The target was a phage protein from Lactobacillus crispatus, or possibly one domain of it: MTKLKYYEASADNDNFAVVEATSPGQAKYKYIQGDVVPFFEGYDNSDCEFTEVRVRRLKKLDNFEPNDTFNILKTLITQYSWTFSDGFCELDDSSYSDESLRHYLEYGDVDFQED

The starting binder was a nanobody: QVQLQESGGGLVQAGGSLRLSCAASGGTDDIRSMAWFRQAPGKAREFAAGISWRNGRTDYEDSVKGRFTISRDNAKNTMYLQMNSLKPEDTAVYYCAAAVRPYVSPGEPLVRYDYWGKGTQVTVSS

Binder CDR3 lay against the target's aromatic residues Phe16, Phe39, Phe40, Tyr43, Trp82 and Phe84, pairing backbones with target Thr83 and Ser85. CDR1 and CDR2 met target Phe88 and the stretch from Tyr107 to Asp111. Numbering is sequential along each chain, not an antibody scheme.

All structures and binding outcomes here were computed, not measured. Each trial was compared with the reference, the best design up to that point.

## Trial 1: V104P

Binder Val104 in CDR3 rested on target Phe39, Phe40, Trp82 and Phe84. Think of V104P as a large predicted upgrade to binding; it became the reference. Proline traded target Phe39 for Tyr43 and kept the other three. Its compact ring probably suited these aromatics while stiffening the loop.

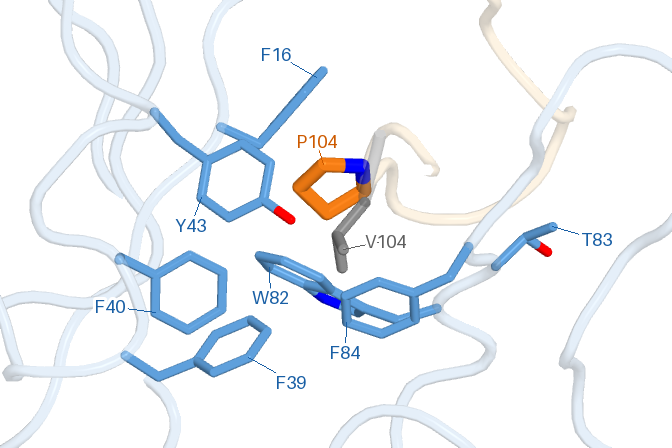
V104P near target Phe40, Tyr43, Trp82 and Phe84, with the old side chain gray, the new one orange and target residues blue. These views use one predicted model apiece and draw its polar contacts as dashes; the text counts only contacts that most of the models share.

## Trial 2: S105P

Binder Ser105 touched target Phe16 and formed a backbone hydrogen bond with target Thr83. S105P was evaluated computationally, and the call was strongly unfavorable. No reliable binding mode emerged. Proline lacks an amide hydrogen, so it may have broken the backbone pairing.

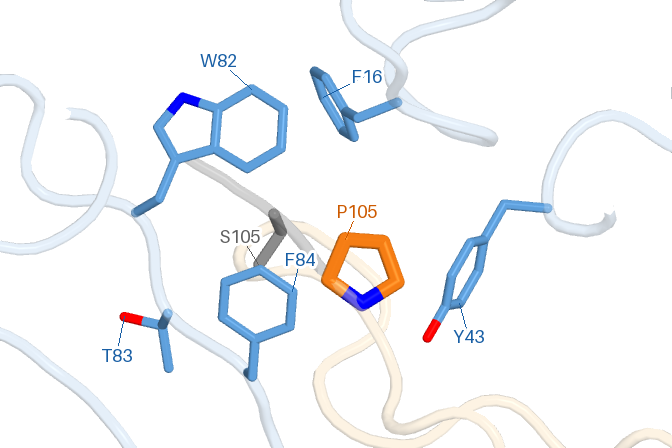
S105P, overlaid on the reference's pose, near target Phe16 and Thr83.

## Trial 3: S33P

Binder Ser33 in CDR1 hydrogen-bonded to the backbone of target Asp86 and touched target Phe88. With S33P, the binder was predicted to bind less strongly. Proline touched both without the hydrogen bond, and binder Arg101 lost hold of target Gly42 and Tyr43, suggesting a disturbance reaching CDR3.

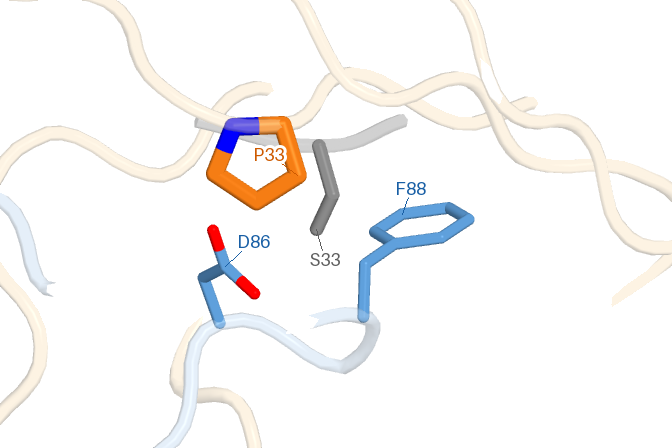
S33P beside target Asp86 and Phe88.

## Trial 4: R32Y, P104V, S105V

Binder Arg32 bonded to target Tyr107, Gly108 and Asp109, binder Pro104 sat among the aromatics, and binder Ser105 paired with target Thr83. Think of this trio as a large predicted downgrade. The complex could not be modelled confidently. Undoing V104P plausibly contributed, but the three effects were inseparable.

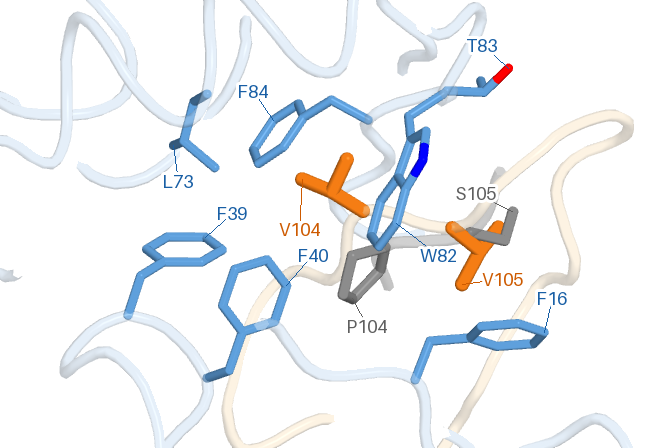
P104V and S105V near target Phe16, Trp82, Thr83 and Phe84.

## Trial 5: R101L, P109L, V111N

In CDR3, Arg101 contacted target Gly42 and Tyr43, Pro109 target Thr83 and Glu90, and Val111 target Asp86 and Gly87. The computed call on these mutations was strongly unfavorable. Without a dependable pose, there were no contacts to explain why.

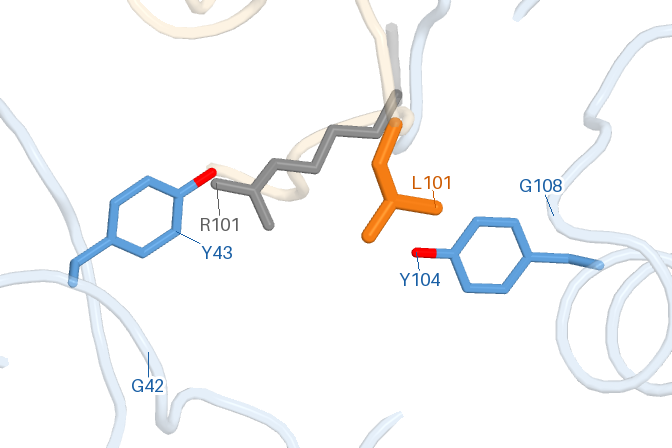
R101L near target Gly42 and Tyr43.

## Trial 6: S52L, R54M, S105Y

In CDR2, Ser52 touched target Phe88 and Arg54 formed a salt bridge with target Asp109; binder Ser105 lay against target Phe16. So mutated, the binder was expected to bind much less strongly. Leu52 added target Asp86 and Asp111, and Tyr105 kept the backbone pairing while bonding to target Asp14. However, Met54 only grazed target Asp109, and binder Arg32 also lost its bridge there. Leaving that charge unpartnered may have outweighed the gains.

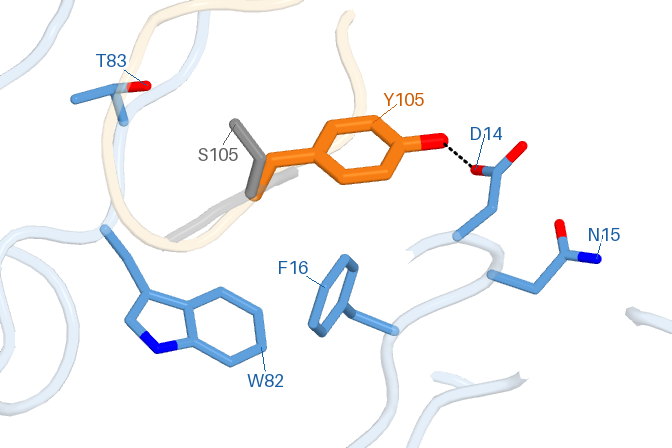
S105Y near target Asp14, Phe16 and Thr83.

## Trial 7: G50F, I51V, L110N

Binder Gly50 and Ile51 only brushed target Phe88, while binder Leu110 leaned on target Phe16. Think of this set as a large downgrade in predicted binding. No convincing pose was found. A bulky ring replacing glycine might have crowded the binder's loops, though that mutation was never tested alone.

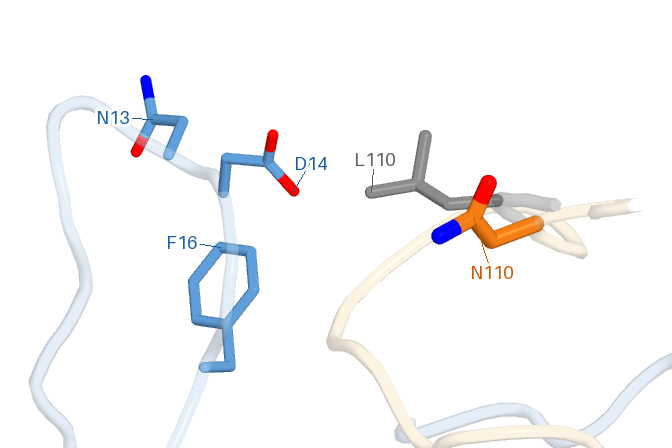
L110N near target Asn13, Asp14 and Phe16.

## Trial 8: R32Y, P102I, L110R

Binder Arg32 bonded to target Tyr107, Gly108 and Asp109. Binder Pro102 contacted target Tyr43, Phe84, Tyr104 and Val110, and binder Leu110 touched target Phe16. The computed call was favorable, and all three mutations entered the reference. Tyr32 settled on target Asp86, Ile102 covered target Phe84, Ser85, Asp86 and Val110, and Arg110 found no stable partner. Closer packing around target Asp86 may have helped, but no single mutation could be credited.

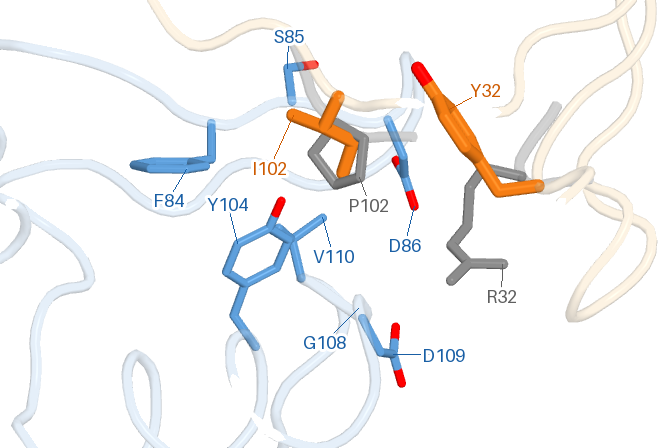
P102I and R32Y near target Phe84, Ser85, Asp86 and Val110.

## Trial 9: Y32F

Binder Tyr32 rested on target Asp86. With Y32F, the binder was predicted to bind about as strongly, so the reference kept tyrosine. Phenylalanine made the same contact, suggesting that the hydroxyl contributed little.

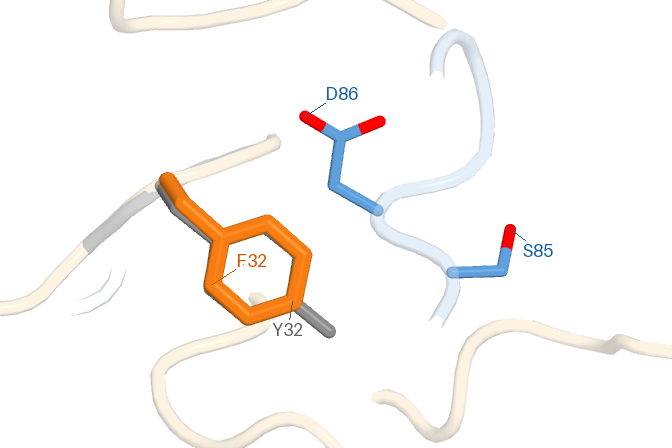
Y32F beside target Ser85 and Asp86.

## Trial 10: P104F

Binder Pro104 sat against target Trp82 and Phe84. Think of P104F as a large predicted downgrade. Phenylalanine reached further, adding target Phe40, Leu73, Leu76, Ile77 and Thr83, but binder Arg101 lost its bonds to target Phe39 and Glu41. The larger ring probably displaced the loop, so more contact did not mean a better fit.

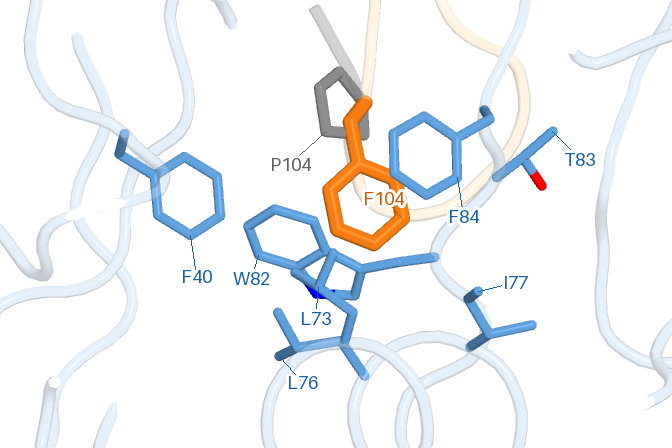
P104F among target Phe40, Leu73, Leu76, Ile77, Trp82 and Phe84.

## Trial 11: V111T

Binder Val111 touched target Asp86. V111T was evaluated, and the prediction was unfavorable. Threonine hydrogen-bonded to the backbone of target Gly87 instead. That bond perhaps failed to repay the cost of removing water from a hydroxyl.

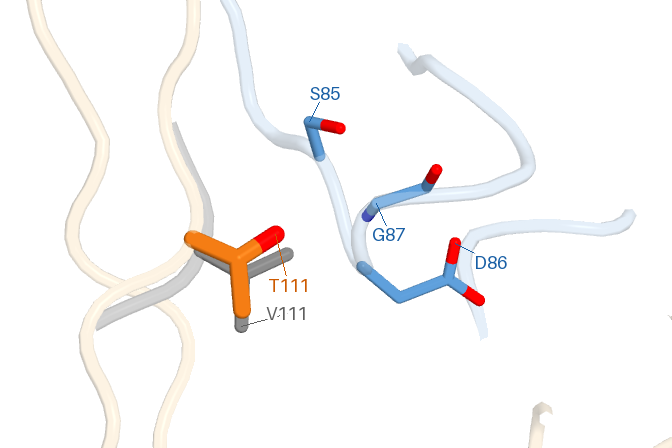
V111T near target Asp86 and Gly87.

## Trial 12: G50D, I102R, P104Y

Binder Gly50 skimmed target Phe88, binder Ile102 covered target Phe84 through Asp86 and Val110, and binder Pro104 met target Trp82 and Phe84. With these mutations, modelled binding was much weaker, and the pose was uncertain. Tyr104 may have been too bulky, as phenylalanine seemed to be, but either new charge could also have hurt.

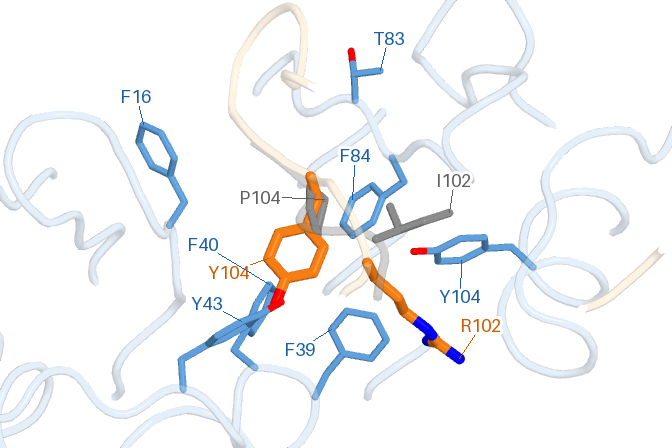
P104Y and I102R near target Phe40, Tyr43, Phe84 and Tyr104.

## Trial 13: R101L

Binder Arg101 hydrogen-bonded to the backbones of target Phe39 and Glu41 and lay on target Tyr43. Think of R101L as neutral for predicted binding; the reference kept arginine. Leucine lost the bonds but stayed on target Tyr43, which binder Ile102 and Pro104 now also contacted, perhaps compensating. This mutation alone therefore seemed unlikely to explain trial 5.

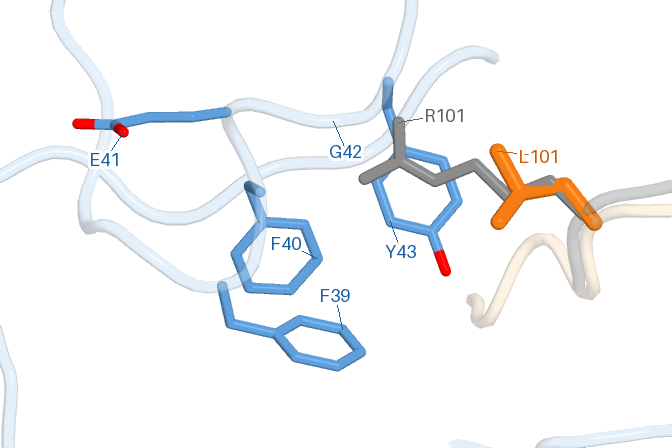
R101L near target Phe39, Glu41 and Tyr43.

## Trial 14: N55L

Binder Asn55 in CDR2 hydrogen-bonded to target Asp111. The computed call on N55L was favorable, and it joined the reference. Leucine scarcely reached target Asp111 and Gln113, but binder Arg54 shifted away from target Gly108, lying on target Tyr107 and bonding to target His103 and the Asp111 backbone. The benefit was probably indirect, through this neighbor.

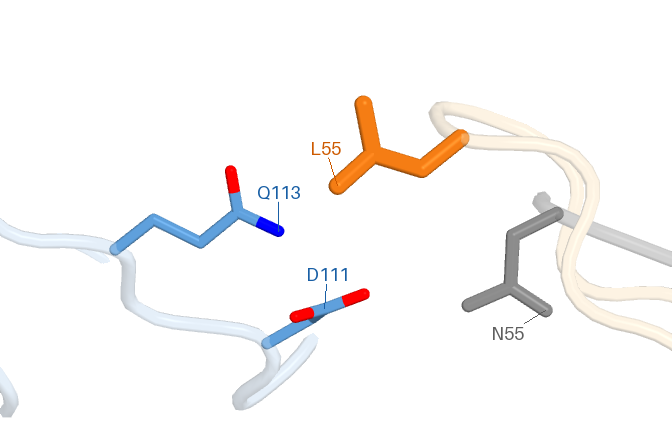
N55L near target Asp111 and Gln113.

## Trial 15: I51E

Binder Ile51 made only glancing contact with target Phe88. With I51E, the binder was expected to bind much less strongly. Glutamate was equally peripheral, while binder Arg54 left target Tyr107 and binder Ile102 left target Asp86. This isoleucine usually faces a nanobody's core, so a charge there may have unsettled CDR2.

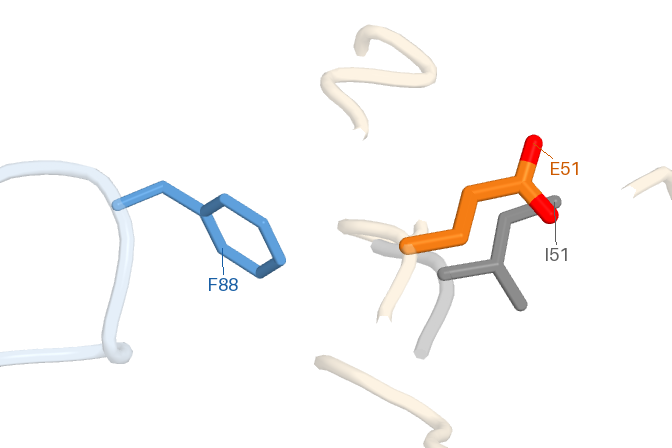
I51E near target Phe88.

## Trial 16: P104D

Binder Pro104 nestled against target Phe39, Trp82 and Phe84. Think of P104D as a large predicted downgrade. Aspartate retained the last two and hydrogen-bonded to target Tyr43, while binder Arg101 lost its backbone bonds. Burying a charge among aromatics was probably costly.

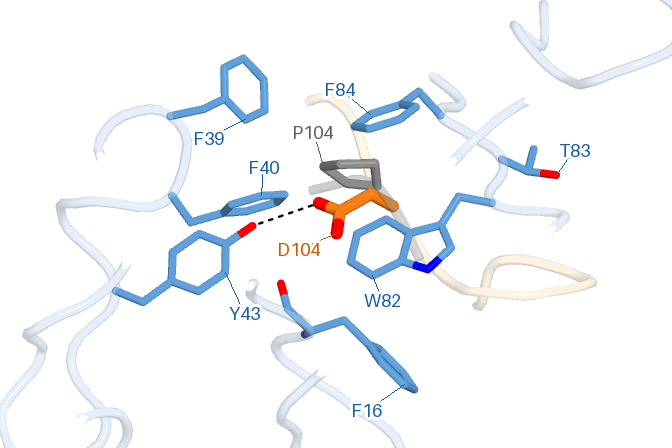
P104D near target Phe39, Tyr43, Trp82 and Phe84.

## The best design

The reference from trial 14 was best overall, carrying R32Y, N55L, P102I, V104P and L110R: QVQLQESGGGLVQAGGSLRLSCAASGGTDDIYSMAWFRQAPGKAREFAAGISWRLGRTDYEDSVKGRFTISRDNAKNTMYLQMNSLKPEDTAVYYCAAAVRIYPSPGEPRVRYDYWGKGTQVTVSS

It was predicted to bind far better than the start, with a confidently modelled interface.

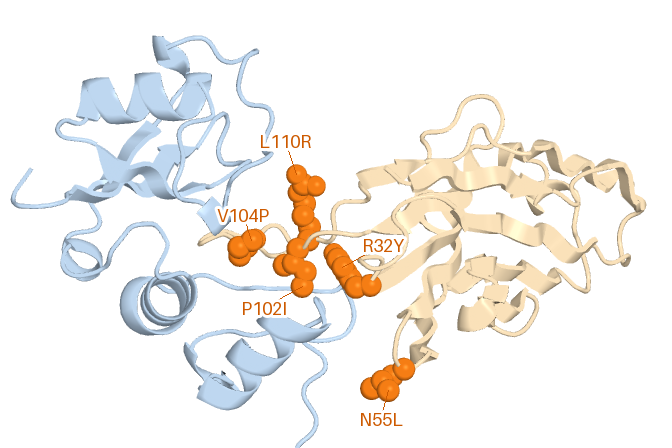
The final complex, with the target pale blue, the binder pale orange and mutated side chains as orange spheres.

## What this target wants

The predictions favored a CDR3 fitted closely to the target's aromatics. Binder position 104 did best with compact, nonpolar proline against target Phe39, Trp82 and Phe84. Binder Ser105 paired backbones with target Thr83, and binder Pro106 covered target Phe16 and Trp82. Nonpolar Ile102 and Val111 in the binder lay by target Asp86, as did position 32, where either tyrosine or phenylalanine served. Binder position 101 accepted arginine or leucine on target Tyr43.

Around this center, the best model paired binder arginines with target aspartates: Arg54 with Asp109, Arg57 with Asp111, and Arg110 and Arg112 with Asp14, although none was tested alone. Leucine was favored over asparagine at binder position 55.

The predictions argued against a large aromatic or a negative charge at binder position 104, proline at 33 or 105, glutamate at 51 and threonine at 111.